# Nanobody substitutions against UPF0102 protein LY60_00776

## The starting design

The binder is a nanobody, and its target is UPF0102 protein LY60_00776 from Bacillota, possibly a single domain of it. All structures and effects described here come from computational prediction of the interface, not from measurement.

Target: MDHKNKGYEYEKIAEKYLMENNFIVKHKNFLCRLGEIDIIAEKDGVTHFIEVKGRINTKNGYPREAVTPYKQRRIISAAKYYLMQIGRDDIFCQFDVVEIIKEENSINIVENAFWLSS

Starting nanobody: QVQLQESGGGLVQAGGSLRLSCAASGTISSSRLMGWYRQAPGKERELVAGIFSSGSTFYADSVKGRFTISRDNAKNTVYLQMNSLKPEDTAVYYCAVDNSEDLDSPRLDLYWGQGTQVTVSS

Predicted complex (target, then binder):
Amino acid sequence: MDHKNKGYEYEKIAEKYLMENNFIVKHKNFLCRLGEIDIIAEKDGVTHFIEVKGRINTKNGYPREAVTPYKQRRIISAAKYYLMQIGRDDIFCQFDVVEIIKEENSINIVENAFWLSS
Amino acid sequence: QVQLQESGGGLVQAGGSLRLSCAASGTISSSRLMGWYRQAPGKERELVAGIFSSGSTFYADSVKGRFTISRDNAKNTVYLQMNSLKPEDTAVYYCAVDNSEDLDSPRLDLYWGQGTQVTVSS
């Protein structure tokens, strides 16, 4: 059985951080034919579709800067599928990046991060 | 300003088939996500199937293999072919179209049809 790479480690760190910050984690590794979402969580009536990004340092930019337009569209497609499945429309949603930088021992949520990559 | 008209509902024996149609009119683009929901008496409305403008589809687990969603972009019409019908498929079926921009936002802003009754007798 193959061991998970560092991405799995970062996802576990992100989950713990989210729970410590009063998020309710609804799904991890939400997969469908349309795309995938690393974490789906809720806090204060808002649904968060979360991409987890980890880096050793910021020499190659911040992790949130790595979400390409193609990746964003796939995440949006998976999010629309999720929303249709739960049967709720016109709810508040946002796309976030949980940024983990190992040399800084930092974990941050960058809210609405997709529009920052333009 | 989007108008949705469902048709094709009715009474059918278990094991039978029905084909639902939903014609969209008004200012609607063939690029919108469309779908079908259903609501049985005393239950919440639930997703049945959806279809993106690209033709990519998704289904509720309860209908996979029995129902097929399709669309005709030239007619702004979405179809639901329902085969191997069961009494638990009895519901009002609603056509829905997502009024938000396709792939622009994770929001759904659904316009709904008036619904068409499907009754499956045992």

Numbering is sequential along each chain, not by an antibody scheme.

The nanobody sits against a target helix carrying K80, Y81 and M84. Binder L33, Y37, L47 and F58 surround target M84, while binder F52 and F58 cover target L34 on a nearby loop. In CDR3, binder D98 forms a salt bridge with target K80, and residues 106 to 110 run along the target's strand around D90 and C93. This design is the first reference, meaning the best so far, from which each variant is made.

## Variant 1: L to Y at position 33, F to I at position 58

Predicted binding with this pair moves sharply downward. In the reference, binder L33 (CDR1) packs on target K80 and M84, and binder F58 (CDR2) on target L34, Y81 and M84. The variant has no reliable pose. Enlarging one side chain and shrinking the other may spoil the fit around M84, but their effects cannot be separated.

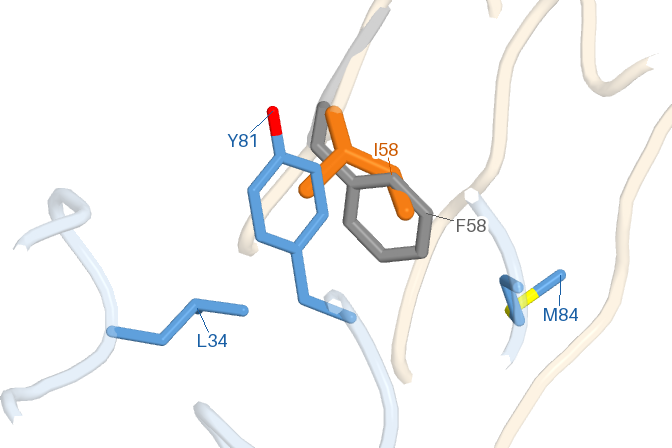
F to I at position 58, overlaid on the earlier pose near target L34, Y81 and M84, with the old side chain gray, the new one orange and target residues blue. Only one of the repeated predictions is pictured each time, with dashes for its possible hydrogen bonds; the description keeps to bonds found in a majority of the models.

## Variant 2: E to G at position 101, L to F at position 103

Carrying these CDR3 substitutions, the binder is predicted to bind worse than the reference. Binder E101 has no stable contact, and L103 only grazes target I76 and K80. The variant cannot be placed confidently, and such marginal contacts do not explain the loss.

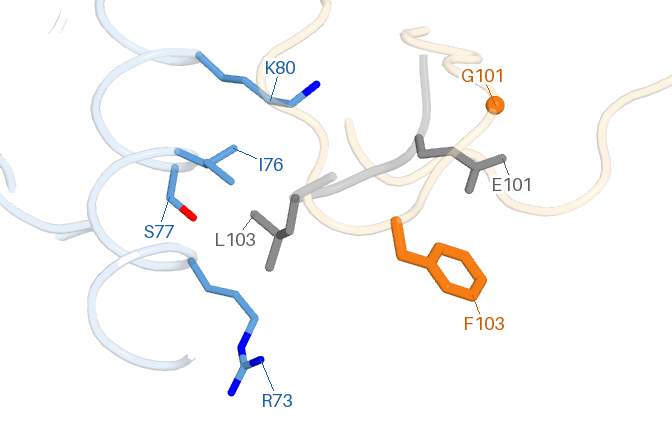
L to F at position 103 and E to G at position 101, overlaid on the earlier pose near target R73, I76, S77 and K80.

## Variant 3: D to R at position 109

With this CDR3 substitution, the binder's hold is expected to tighten. Binder D109 places a negative charge near target D90, whereas R109 packs against that residue, so relief of repulsion is a likely cause.

The pose also shifts. Binder P106 and L108 gain backbone hydrogen bonds with the backbone of target C93 and I91, and binder R107 packs on target F92. Binder S100 and R107 lose their hydrogen bonds to target K80, and P106 leaves target F49. This variant becomes the reference.

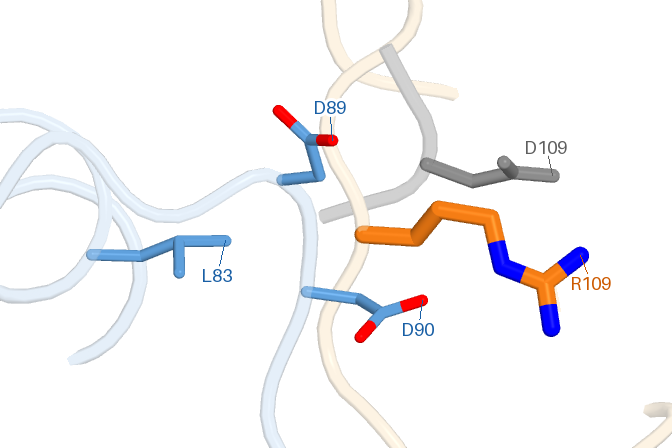
D to R at position 109, with target L83, D89 and D90.

## Variant 4: F to S at position 52, L to P at position 110

The predicted result is a large loss relative to the reference. Binder F52 (CDR2) lies against target L34, S77 and Y81. Binder L110 (CDR3) packs on target L83 and M84 and makes a backbone hydrogen bond with target D89. Serine removes the aromatic ring and proline lacks a backbone NH, so either could contribute. No dependable pose emerges.

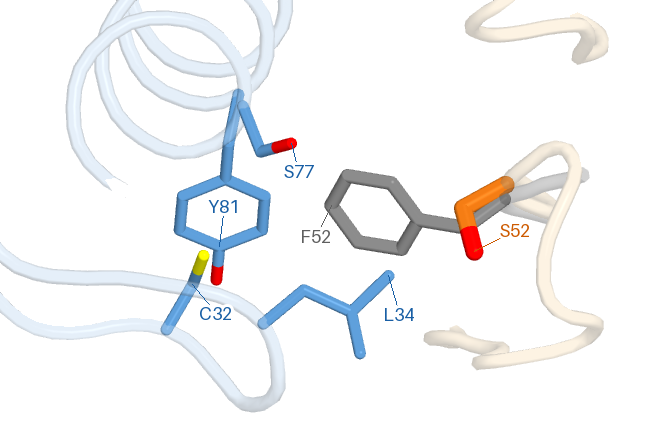
F to S at position 52, overlaid on the earlier pose near target C32, L34, S77 and Y81.

## Variant 5: L to E at position 33, E to W at position 101

When this pair is modeled, the complex is destabilized. Binder E33 forms a salt bridge with target K80 but gives up leucine's packing on K80 and M84, and binder L47 also leaves M84. Binder E101 only brushes target S118, and W101 finds no lasting partner. The new charge pair may not repay the lost hydrophobic cover, though the tryptophan could also matter.

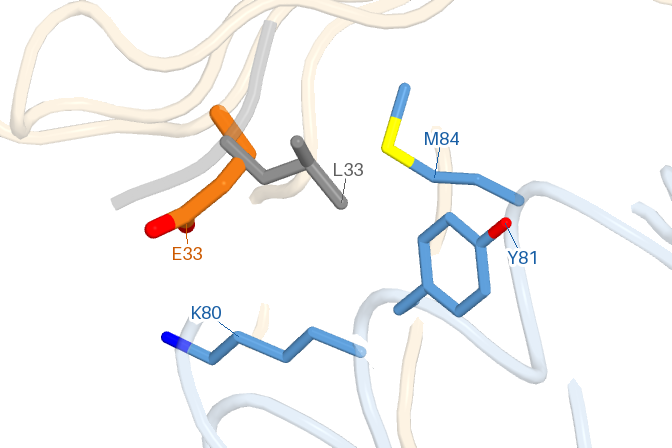
L to E at position 33, with target K80, Y81 and M84.

## Variant 6: F to K at position 58, E to G at position 101

Predicted affinity stands far below that of the reference, and the pose is uncertain. Binder F58 packs on target Y81 and M84, a surface poorly suited to a charged lysine. Binder E101 contributes little contact, but glycine could loosen CDR3, so neither substitution can be singled out.

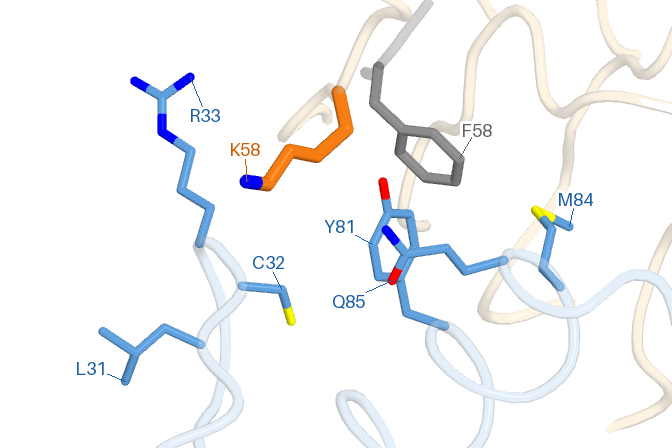
F to K at position 58, with target C32, R33, Y81, M84 and Q85.

## Variant 7: S to N at position 54, P to N at position 106

The direction of predicted binding is upward. In CDR2, binder S54 scarcely reaches target L34, while the longer N54 packs on it. In CDR3, N106 keeps proline's backbone hydrogen bond with target C93. Binder L33 gains packing on target Y81, F52 on target C32, and S100 recovers its hydrogen bond to target K80. The interface seems to settle more closely, and both substitutions enter the reference with shared credit.

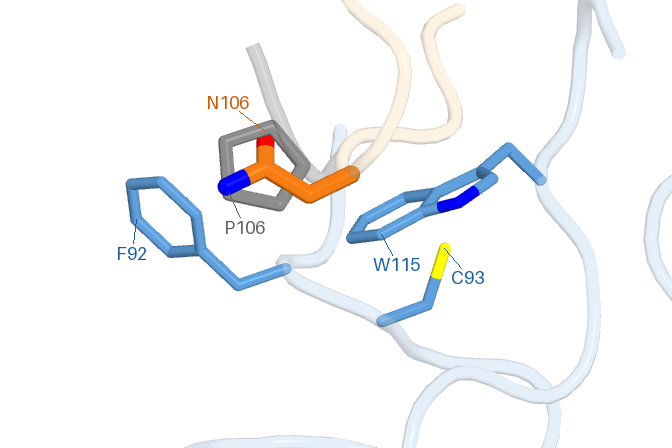
P to N at position 106, with target F92, C93 and W115.

## Variant 8: D to E at position 98, D to T at position 104

With these CDR3 substitutions, the binder is expected to bind about as well as the reference, which stays in place. Binder E98 retains aspartate's packing and salt bridge with target K80, suggesting that either acid serves. Binder T104 loses only a faint touch on target L116. Nearby changes may offset each other: binder N106 gains packing on target W115 as S105 loses it.

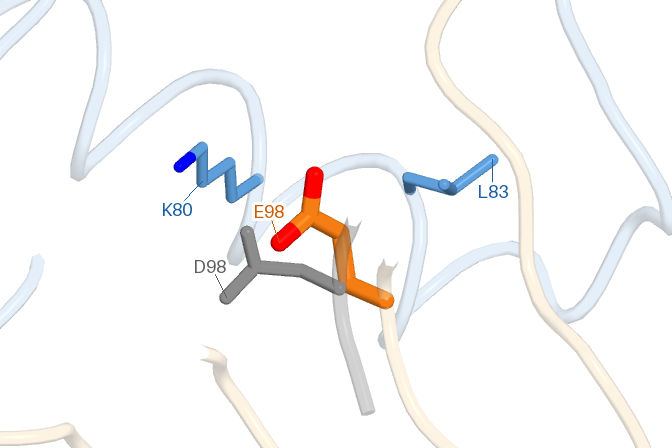
D to E at position 98, with target K80 and L83.

## Variant 9: N to W at position 106, L to F at position 108

With both aromatics present, the modeled hold loosens. Binder W106 adds packing on target F92 and W115, and both positions keep their backbone hydrogen bonds. However, binder L108 occupies a hydrophobic pocket of target F49, A79, I91, C93 and L116, whereas F108 rests on target K80, L83 and M84. The ring may fit the pocket poorly. Binder L33 and F52 also lose contact with target Y81.

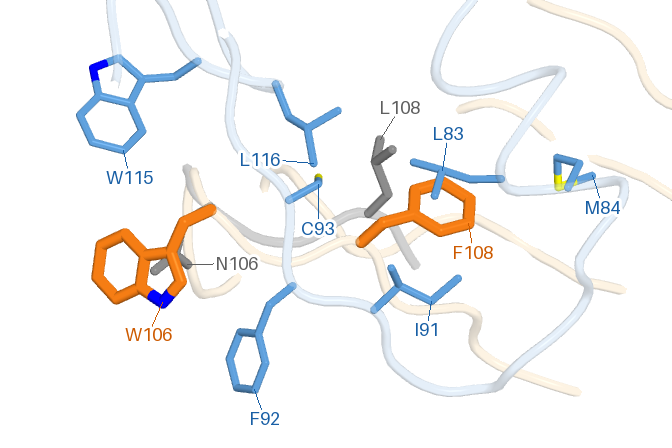
L to F at position 108 and N to W at position 106, with target L83, M84, I91, F92, C93, W115 and L116.

## Variant 10: F to Y at position 52, L to V at position 110

The computed outcome is a steep loss of binding. Binder F52 covers target C32, R33, L34 and Y81, while Y52 keeps L34 and moves toward S77. Binder V110 retains the backbone bond with target D89 and packing on L83, but no longer reaches M84. Binder N54 also leaves target L34. Both substitutions are conservative, yet the added hydroxyl or the shorter side chain may upset a close fit.

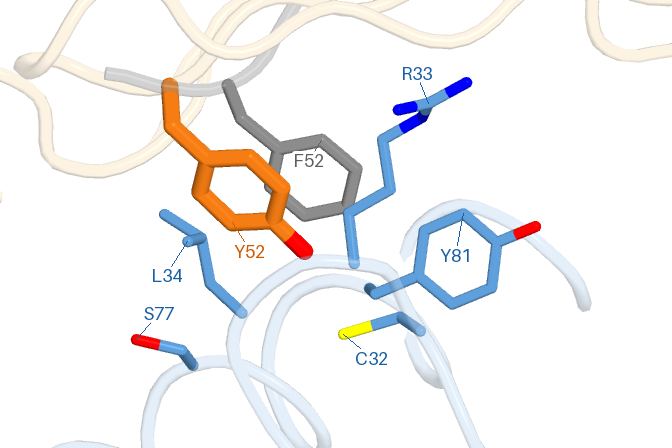
F to Y at position 52, with target C32, R33, L34, S77 and Y81.

## Variant 11: L to P at position 110

Modeled alone, this substitution strongly destabilizes the complex. Binder P110 merely skims target R88 and D89, losing leucine's packing on L83 and M84 and its backbone hydrogen bond with D89. Proline cannot donate such a bond and reaches less far, which plausibly explains the loss. It may also have been enough to account for variant 4.

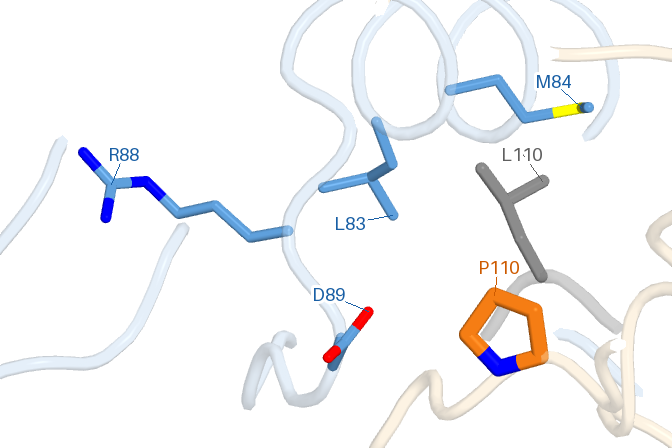
L to P at position 110, with target L83, M84, R88 and D89.

## Variant 12: S to D at position 100, L to I at position 108

Expected affinity rises above that of the reference. Binder D100 replaces serine's hydrogen bond to target K80 with a salt bridge, joining D98 at that lysine. Binder I108 keeps the pocket contacts and the backbone bond with target I91, and adds target L83. In CDR1, binder R32 now hydrogen bonds to target S77 and the backbone of R73. Charge pairing and fuller packing could both help, and both substitutions are carried forward.

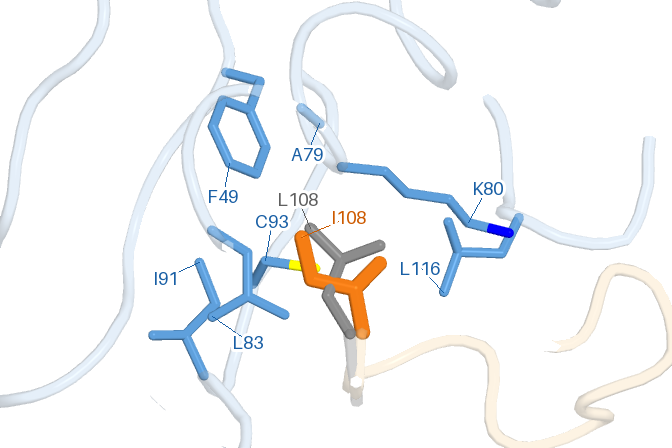
L to I at position 108, with target F49, A79, K80, L83, I91, C93 and L116.

## Variant 13: R to Y at position 32, D to N at position 104

Predicted binding turns steeply downward. Binder Y32 makes no persistent contact, giving up arginine's hydrogen bonds to target R73 and S77, although it also removes a positive charge near target K80. Binder N104 loses a marginal contact with target L116, and binder F58 leaves target M84. Position 32 looks the likelier cause, but is not tested alone.

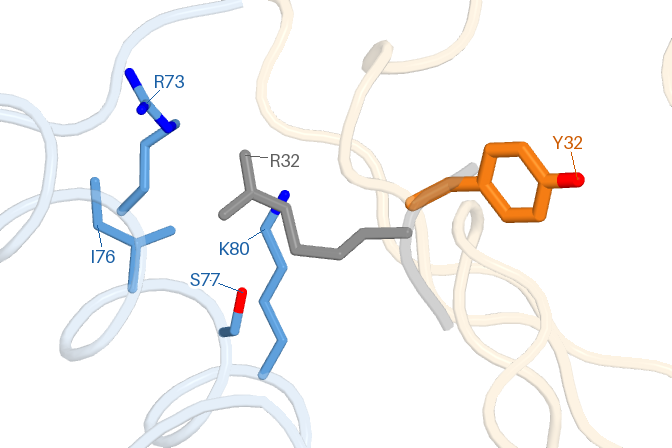
R to Y at position 32, with target R73, I76, S77 and K80.

## Variant 14: N to Q at position 99, R to M at position 107

Carrying this CDR3 pair, the binder binds worse than the reference in the model. Binder Q99, like N99, hardly meets target K80. Binder M107 preserves arginine's packing on target D90 and F92 but cannot form its salt bridge with D90. Binder R32 also lets go of target R73 and S77. Either loss of polar contact could matter.

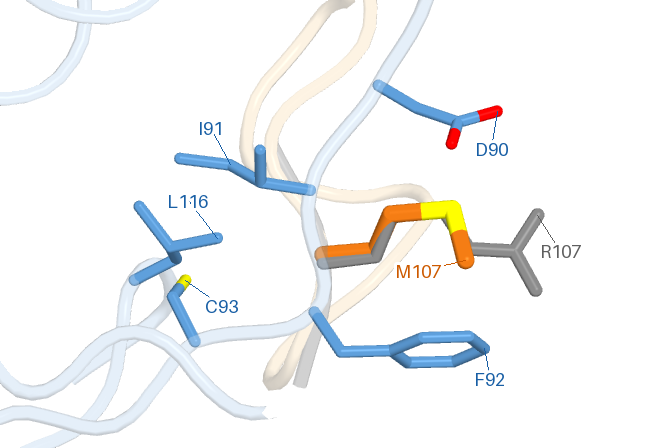
R to M at position 107, with target D90, I91, F92, C93 and L116.

## Variant 15: I to Q at position 108

With glutamine here, the hold is predicted to loosen greatly. Binder Q108 keeps the backbone bond with target I91 and adds a hydrogen bond to K80, but loses isoleucine's packing on target F49, A79 and L83. Binder R32 again loses target R73 and S77. A polar amide appears to be a poor filling for this hydrophobic pocket.

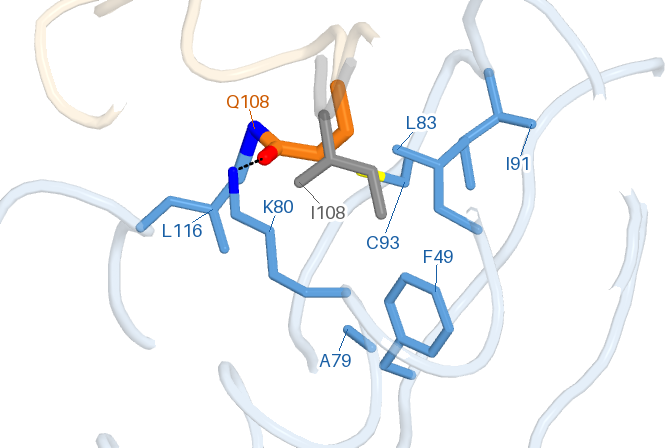
I to Q at position 108, with target F49, A79, K80, L83, I91, C93 and L116.

## Variant 16: F to M at position 52, R to K at position 107

The prediction for this pair is a loss relative to the reference. Binder M52 keeps target C32, L34 and Y81 but misses R33. Binder K107 retains the salt bridge with target D90 and the packing on D90 and F92, while binder R32 stops packing on target S77. These modest changes explain the result only partly.

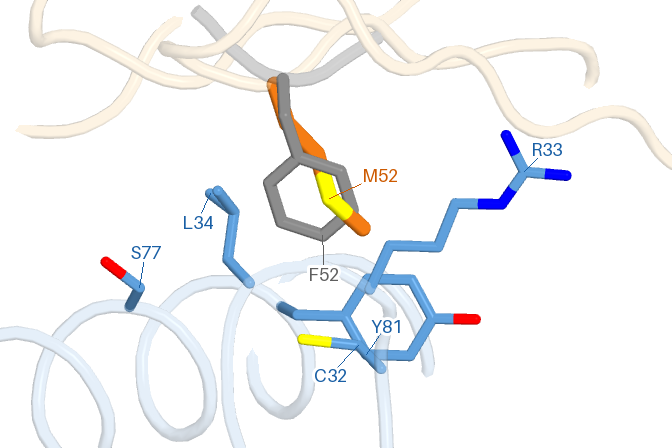
F to M at position 52, with target C32, R33, L34, S77 and Y81.

## The final design

Variant 12 is the best overall, with a confidently modeled interface and much stronger predicted binding than the start. It carries S to N at position 54, S to D at 100, P to N at 106, L to I at 108 and D to R at 109.

Final nanobody: QVQLQESGGGLVQAGGSLRLSCAASGTISSSRLMGWYRQAPGKERELVAGIFSNGSTFYADSVKGRFTISRDNAKNTVYLQMNSLKPEDTAVYYCAVDNDEDLDSNRIRLYWGQGTQVTVSS

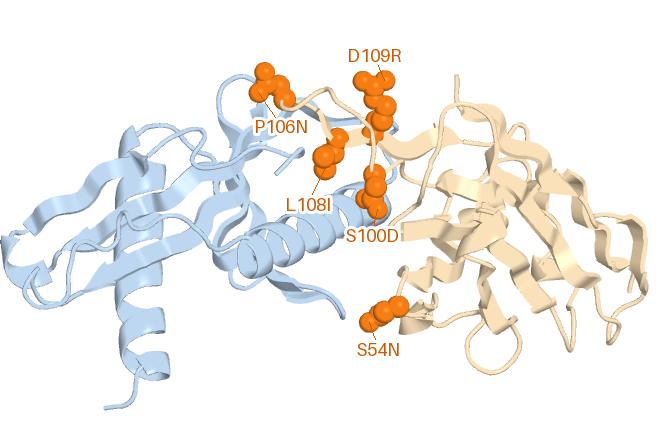
The final complex, with the target pale blue, the binder pale orange and side chains that differ from the start as orange spheres.

## What this target wants

The predictions favor a CDR3 that pairs with the target backbone, through binder positions 106, 108 and 110 to target C93, I91 and D89. Position 108 suits a branched aliphatic side chain in the pocket by target F49 and A79, and position 110 suits leucine against target L83 and M84.

They also favor matched charges: acids at binder 98 and 100 for target K80, and arginines at 107 and 109 near target D90. Binder L33, F52 and F58 supply hydrophobic cover over target L34, Y81 and M84, supported by N54, while binder R32 bonds to target R73 and S77.

The clearest things to avoid, each shown by a single substitution, are aspartate at binder 109, glutamine at 108 and proline at 110. Replacing binder R32, L33, F52, F58 or R107, or putting an aromatic at 108, also accompanies weaker predicted binding, though only in paired substitutions.